The surface that this nanobody covered on its target, a PqqD family protein from Nocardiopsaceae, consisted of a small β-sheet, its connecting loops and two neighbouring helices. The structures and outcomes described here are computed predictions, plausible but untested by experiment.

Target sequence: MVKLKSTVKISANEEGALLLDTKRGTYWHLNAVGIRLAEALDVERSVDELVLTVTTDFDVPPDVARRDVRKLLRDMKKARLVEGRIA

Starting nanobody: QVQLQESGGGLVQAGGSLRLSCAAAGRTSSIDIVGWFRQAPGKEREFVGTMNLGDGSTYYADSVKGRFIISRDNAKNTVYLQMNSLKPEDTAVYYCAAAEGAGLYLFRFDYWGQGTQVTVSS

Modelled complex:
Amino acid sequence: MVKLKSTVKISANEEGALLLDTKRGTYWHLNAVGIRLAEALDVERSVDELVLTVTTDFDVPPDVARRDVRKLLRDMKKARLVEGRIA
Amino acid sequence: QVQLQESGGGLVQAGGSLRLSCAAAGRTSSIDIVGWFRQAPGKEREFVGTMNLGDGSTYYADSVKGRFIISRDNAKNTVYLQMNSLKPEDTAVYYCAAAEGAGLYLFRFDYWGQGTQVTVSS
């Protein structure tokens, strides 16, 4: 289960999202699939839930969606934007 | 590896217009996103708007939507912020920033200009 850290603020629309890490003062941009996933991460989500979101909202094969979701979550965890376990 | 320089700030009356420029130098081919931010005295820095240099799409903060327009001149490696219908609350130091990819779909704003002062008098 993974979610955005409470210290991360999100501002989003269909074209883009901006994340502000209020603890570190860093700004981040997300596009397309990243926007949808970040919006879903305002509460705890499993990898399976996020994969379903991607395959439902984007015409993407499930194996591609799973790979991309896991990669994005790892990148966000490395950036310290999310908390939880990505398994 | 990327240097950003803002220009075009100044004093303007409420209701007026001003155009800011952000000139980029260095390894500019690695830049995917350019953004404008601002900081008023005693306030936190806030987002104003962004442009994706790949497809030209823009995203604006609600407080400036419809009044501010981001554009670019690729030949000059320059991004502009056209500010219309200015209000005293738009008074701030304006910064341009540039972001490179930090992973799949994720971009971090690592390069910042020095800022240019915009003052809107009532």
């Amino acid at each position: 289960m993974v979610k955005l850290k409470s210290t991360v603020k999100i501002s989003a629309n269909e074209e883009g999202a901006l994340l502000l890490d209020t603890k570190r003062g860093t700004y981040w941009h997300l596009n397309a699939v990243g926007i949808r996933l970040a919006e879903a991460l305002d509460v705890e989500r499993s990898v399976d839930e996020l994969v379903l979101t991607v395959t439902t909202d984007f015409d993407v094969p499930p194996d591609v969606a799973r790979r991309d979701v896991r990669k994005l979550l790892r990148d966000m965890k490395k950036a310290r934007l999310v908390e939880g376990r990505i398994a | 590896q990327v240097q950003l320089q803002e220009s075009g700030g100044g004093l303007v009356q409420a209701g007026g217009s001003l155009r800011l420029s952000c000139a980029a130098a260095g390894r500019t081919s690695s830049i995917d996103i350019v953004g404008w931010f601002r900081q008023a005295p005693g306030k936190e820095r806030e987002f104003v708007g962004t442009m994706n240099l790949g497809d030209g799409s823009t995203y604006y903060a609600d407080s400036v939507k419809g009044r501010f327009i981001i554009s670019r001149d690729n030949a000059k490696n320059t991004v502009y912020l056209q500010m219309n219908s200015l209000k005293p609350e738009d008074t701030a130091v304006y910064y341009c920033a540039a972001a490179e990819g930090a992973g799949l779909y994720l971009f971090r704003f690592d390069y910042w200009g020095q800022g240019t002062q915009v003052t809107v008098s009532s």

Residues are numbered sequentially along each chain, without an antibody numbering scheme. Every mutation was in the binder, and each trial was built on and compared with the best design so far. Initially, the binder's CDR3 loop ran along the target's strand from Tyr27 to Asn31 and reached the helices, while CDR2 lay against the target's Ser11 to Gly16.

## Trial 1: Position 108

Arg108Glu made essentially no difference to predicted binding and was not kept. Both arginine and glutamate packed against the target's Trp28, suggesting that this CDR3 contact depended more on the side chain's carbon stem than on its charge.

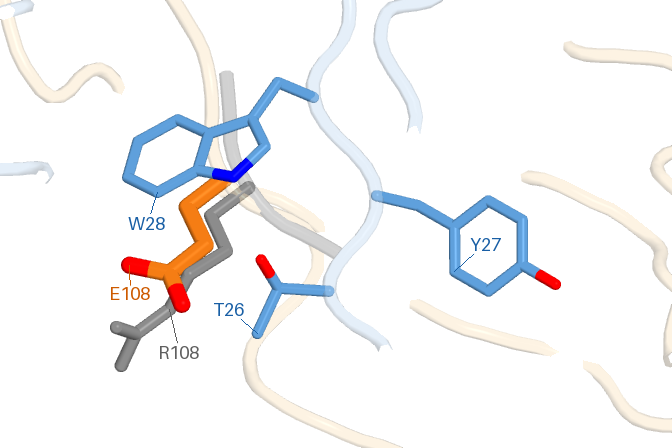
Arg108Glu beside the target's Tyr27 and Trp28, with the old side chain gray, the new one orange and target residues blue. In every panel, a dashed line is a polar contact in that particular model; the text follows the consensus of the predictions, so the two can differ.

## Trial 2: Positions 58 and 107

Thr58Tyr + Phe107Tyr was predicted to boost binding and became the best design so far. Like the threonine, Tyr58 in CDR2 only grazed the target's Glu15. Tyr107 in CDR3 preserved the packing and backbone hydrogen bond with the target's His29. The binder's Phe109 newly touched the target's Leu18, but the contacts did not reveal which mutation helped.

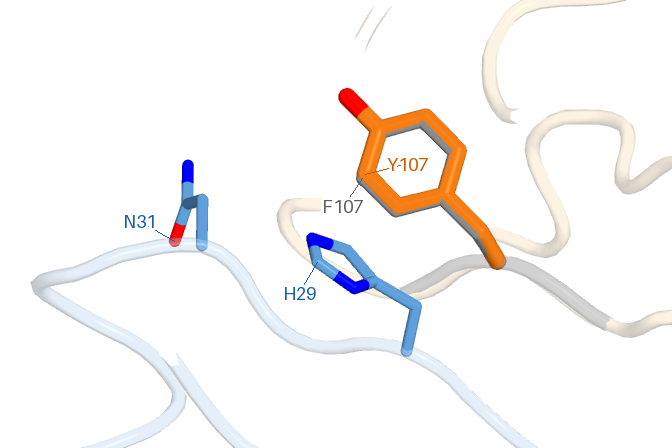
Phe107Tyr with the target's His29 and Asn31.

## Trial 3: Positions 59 and 106

Tyr59Trp + Leu106Arg brought a large predicted loss and was dropped. No reliable complex could be modelled. Tyr59 had hydrogen-bonded to the target's Ser11 backbone, and Leu106 had nestled among the target's Trp28, Leu30, Met76 and Leu81. Burying a charge in that oily pocket was probably costly, although the tryptophan may have contributed.

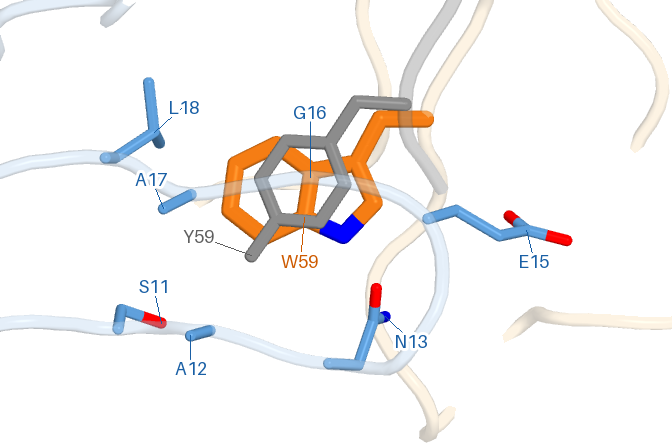
Tyr59Trp with the target's Ser11 to Asn13 and Glu15 to Leu18.

## Trial 4: Position 108

The predicted effect of Arg108Asp was strongly negative, so arginine stayed. The binding arrangement became uncertain. Since glutamate had been tolerated, negative charge alone was an unlikely cause; aspartate may have been too short to cover the target's Trp28 while holding its carboxylate clear.

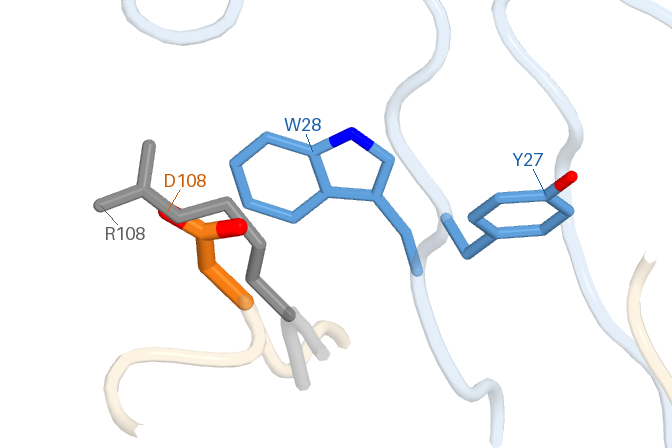
Arg108Asp with the target's Tyr27 and Trp28.

## Trial 5: Positions 104, 105 and 106

Leu104Arg + Tyr105Ser + Leu106Arg was expected to be a far weaker binder and was discarded. The model found no dependable placement. These three CDR3 residues had packed against the target's helices, with Tyr105 also hydrogen-bonding to the target's Asp68. Replacing them all with polar side chains plausibly removed the loop's hydrophobic anchor.

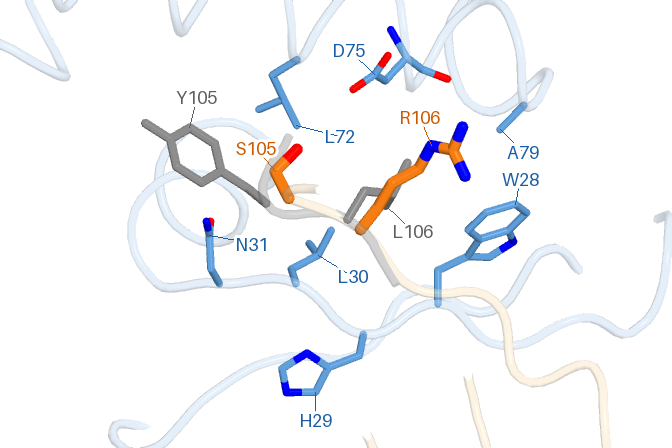
Tyr105Ser and Leu106Arg with the target's Trp28 to Asn31, Leu72 and Asp75.

## Trial 6: Position 106

Leu106Met gave a predicted gain and was carried forward. Methionine retained contact with the target's Trp28, Leu30, Asp75 and Met76, and exchanged Leu81 for Leu72. Its flexible, unbranched chain may have fitted the pocket better while remaining hydrophobic.

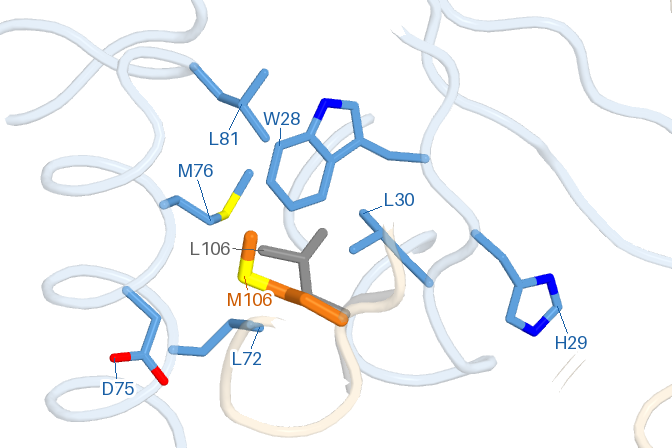
Leu106Met with the target's Trp28, Leu30, Leu72, Met76 and Leu81.

## Trial 7: Positions 106 and 107

Met106Phe + Tyr107Phe left predicted binding about level and was not adopted. Phe106 reached further, to the target's Leu19, Gly34 and Ala38, while Phe107 still lay against the target's His29. The pocket apparently accommodated a ring, but the binder's Leu104 lost its backbone hydrogen bond to the target's Asp75, and the new contacts brought no net benefit.

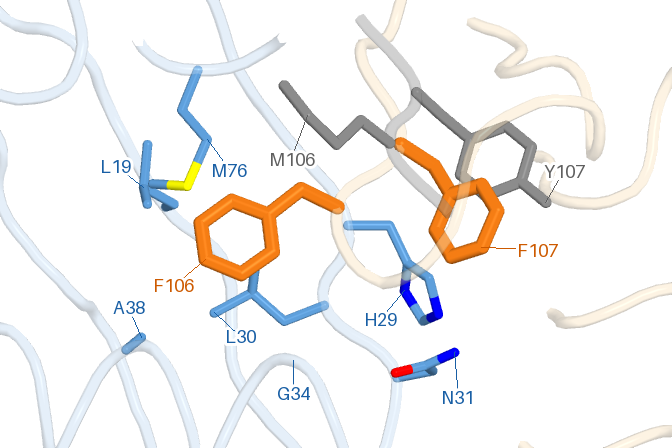
Met106Phe + Tyr107Phe with the target's Leu19, His29, Leu30, Gly34 and Ala38.

## Trial 8: Positions 59 and 104

Tyr59Trp + Leu104Ser was predicted to diminish binding and was set aside. Trp59 covered much the same surface as tyrosine but lacked its hydrogen bonds to the backbone of the target's Ser11 and Gly16. Ser104 still touched the target's Lys71 but no longer packed against Asp68 or Leu72. Either loss could have mattered.

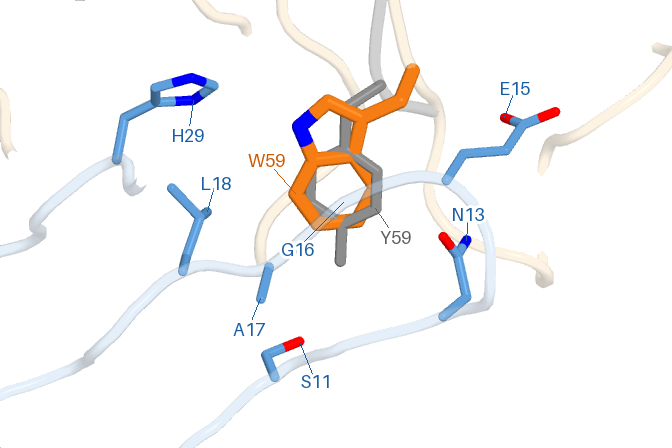
Tyr59Trp with the target's Ser11, Asn13 and Glu15 to Leu18.

## Trial 9: Positions 52, 53 and 110

The predicted effect of Asn52Ser + Leu53Trp + Asp110Ala was positive, making it the best design so far. None of the original residues had steadily contacted the target, and among their replacements only Ser52 brushed the target's His29. The benefit may have been indirect, through the shape of CDR2 or CDR3: the binder's Tyr58 now packed against the target's Glu15, and Tyr59 gained a hydrogen bond to the target's Ser11 side chain while losing one to Gly16.

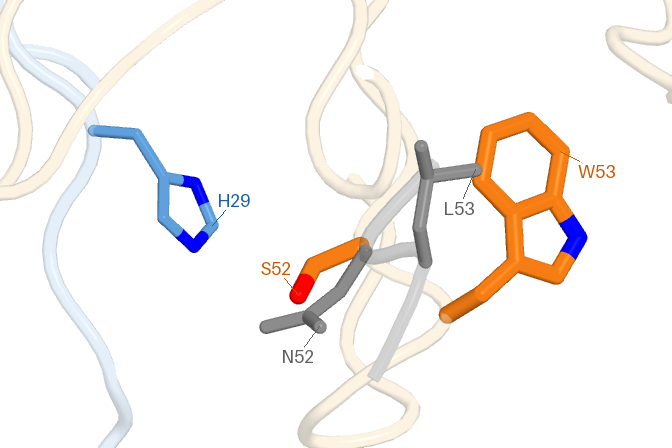
Asn52Ser and Leu53Trp with the target's His29.

## Trial 10: Positions 52, 105 and 108

Ser52Leu + Tyr105Phe + Arg108Gln led to a predicted loss and went no further. Leu52 packed against the target's His29, and Gln108 remained on its Trp28. Phe105 kept most of the tyrosine's packing but, lacking a hydroxyl, could not hydrogen-bond to the target's Asp68. That was a plausible cause, although CDR2 contacts also shifted.

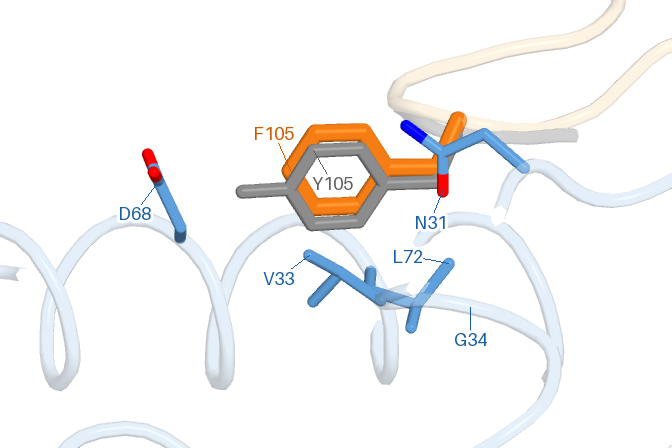
Tyr105Phe with the target's Asn31, Val33, Asp68 and Leu72.

## Trial 11: Position 105

Tyr105His was expected to be a weaker binder, and tyrosine was retained. Histidine added a hydrogen bond to the target's Asn31 but lost contact with Gly34, Asp68 and Leu72. The smaller ring apparently could not bridge the two helices as tyrosine had.

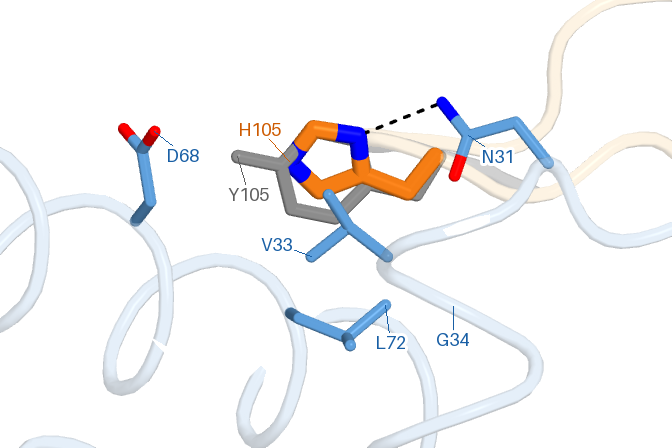
Tyr105His with the target's Asn31, Gly34, Asp68 and Leu72.

## Trial 12: Positions 59 and 107

With Tyr59Phe + Tyr107Leu, predicted binding hardly moved, and neither mutation was kept. Phe59 gave up the hydrogen bonds to the target's Ser11 and Ala12 but still covered Asn13 and Gly16 to Leu18. Leu107 lost packing against the target's His29 while preserving the backbone bond. Neither the hydroxyl at 59 nor the ring at 107 seemed essential, though new contacts elsewhere may have compensated.

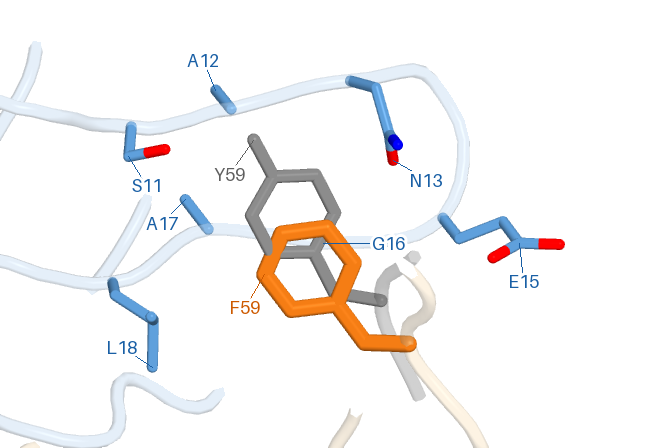
Tyr59Phe with the target's Ser11 to Asn13 and Gly16 to Leu18.

## Trial 13: Positions 50, 104 and 105

Thr50Ile + Leu104Met + Tyr105Arg was predicted to diminish binding sharply and was rejected. Ile50 in CDR2 packed against the target's Leu18, and Met104 reproduced the leucine's contacts. Arg105, however, merely touched the target's Asn31, losing the backbone bond to it and all contact with the helices. This made arginine the likeliest cause.

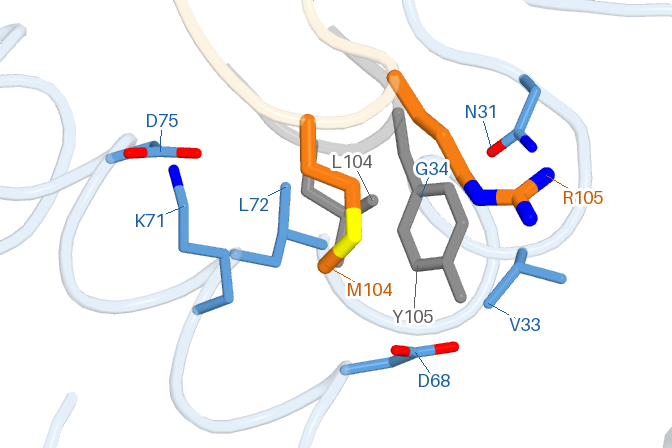
Leu104Met and Tyr105Arg with the target's Asn31, Val33, Asp68, Lys71 and Leu72.

## Trial 14: Positions 104, 105 and 107

For Leu104Ile + Tyr105Lys + Tyr107Lys the predicted effect was negative, and the set was dropped. Lys105 formed a salt bridge with the target's Asp68 but lost Gly34 and Leu72. Ile104 left the target's helix, and Lys107 no longer packed against its His29. The charge pair apparently could not offset so much lost packing.

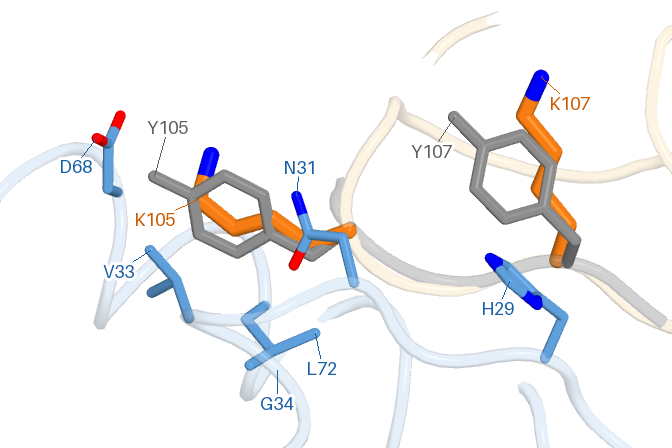
Tyr105Lys and Tyr107Lys with the target's His29, Asn31, Asp68 and Leu72.

## Trial 15: Positions 59 and 107

Tyr59Ile + Tyr107Arg resulted in a predicted loss and was not retained. Ile59 touched only the target's Gly16 and Ala17, and Arg107 kept just the backbone bond to its His29. Compared with trial 12, this suggested a need for a broad ring at 59, a penalty for charge at 107, or both.

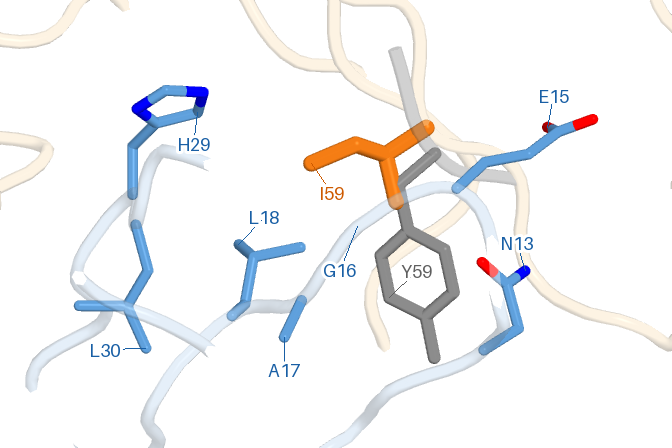
Tyr59Ile with the target's Asn13 and Glu15 to Leu18.

## Trial 16: Positions 105, 106 and 107

Tyr105Gln + Met106Ser + Tyr107Phe was expected to be a much weaker binder and was abandoned. Its position on the target could not be established. Phe107 had been tolerated earlier, so the probable cause was the joint loss of the ring between the helices and the hydrophobic side chain in the pocket.

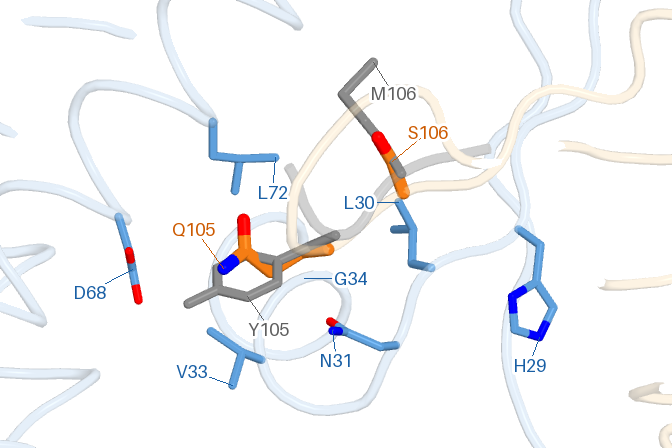
Tyr105Gln and Met106Ser with the target's Leu30, Asn31, Val33, Asp68 and Leu72.

## Trial 17: Positions 50, 105 and 107

Thr50Ser + Tyr105Trp + Tyr107Leu was predicted to diminish binding and was not kept. Trp105 reached the target's Leu37 and Val69 but lacked the hydrogen bond to Asp68. Ser50 lost the threonine's faint contacts, and Leu107 again shed packing against the target's His29. Extra bulk at 105 seemed insufficient to repay these losses.

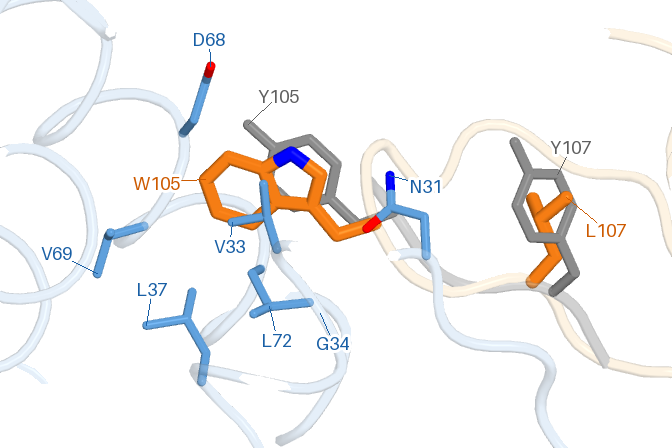
Tyr105Trp and Tyr107Leu with the target's Asn31, Leu37, Asp68 and Val69.

## The resulting design

The best design overall came from trial 9 and carried Asn52Ser + Leu53Trp + Thr58Tyr + Leu106Met + Phe107Tyr + Asp110Ala. It was predicted to bind far more strongly than the starting nanobody, with a confidently modelled interface.

Final sequence: QVQLQESGGGLVQAGGSLRLSCAAAGRTSSIDIVGWFRQAPGKEREFVGTMSWGDGSYYYADSVKGRFIISRDNAKNTVYLQMNSLKPEDTAVYYCAAAEGAGLYMYRFAYWGQGTQVTVSS

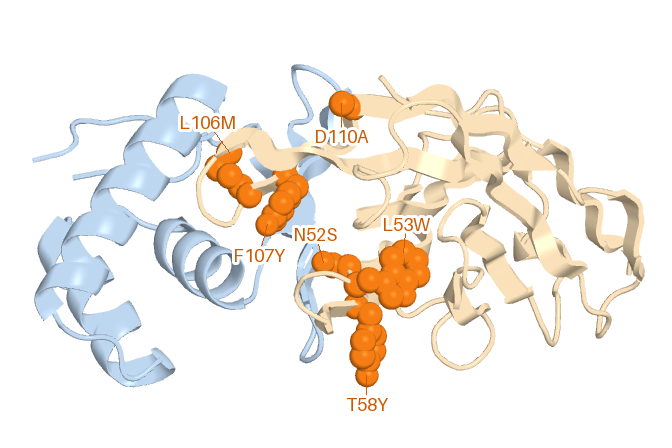
The final complex, with the target pale blue, the binder pale orange and side chains that differ from the start as orange spheres.

## What the target wants

The predictions favored a CDR3 whose positions 105, 107 and 109 paired by backbone hydrogen bonds with the target's Asn31, His29 and Tyr27. At binder position 105 they favored tyrosine, which both spanned the helices and hydrogen-bonded to the target's Asp68; every design replacing it was predicted to be weaker. Position 106 called for a sizeable hydrophobic side chain, with methionine preferred to leucine and phenylalanine apparently tolerated.

Around this core, the predictions supported leucine at 104, tyrosine or phenylalanine at 59, an uncharged residue at 107, and a side chain at 108 long enough to lie across the target's Trp28. The mutations at 52, 53, 58, 107 and 110 were favored only in groups. The choices to avoid were aspartate at 108, histidine at 105 and, judging from combined mutations, charged or small polar side chains at 105 and 106.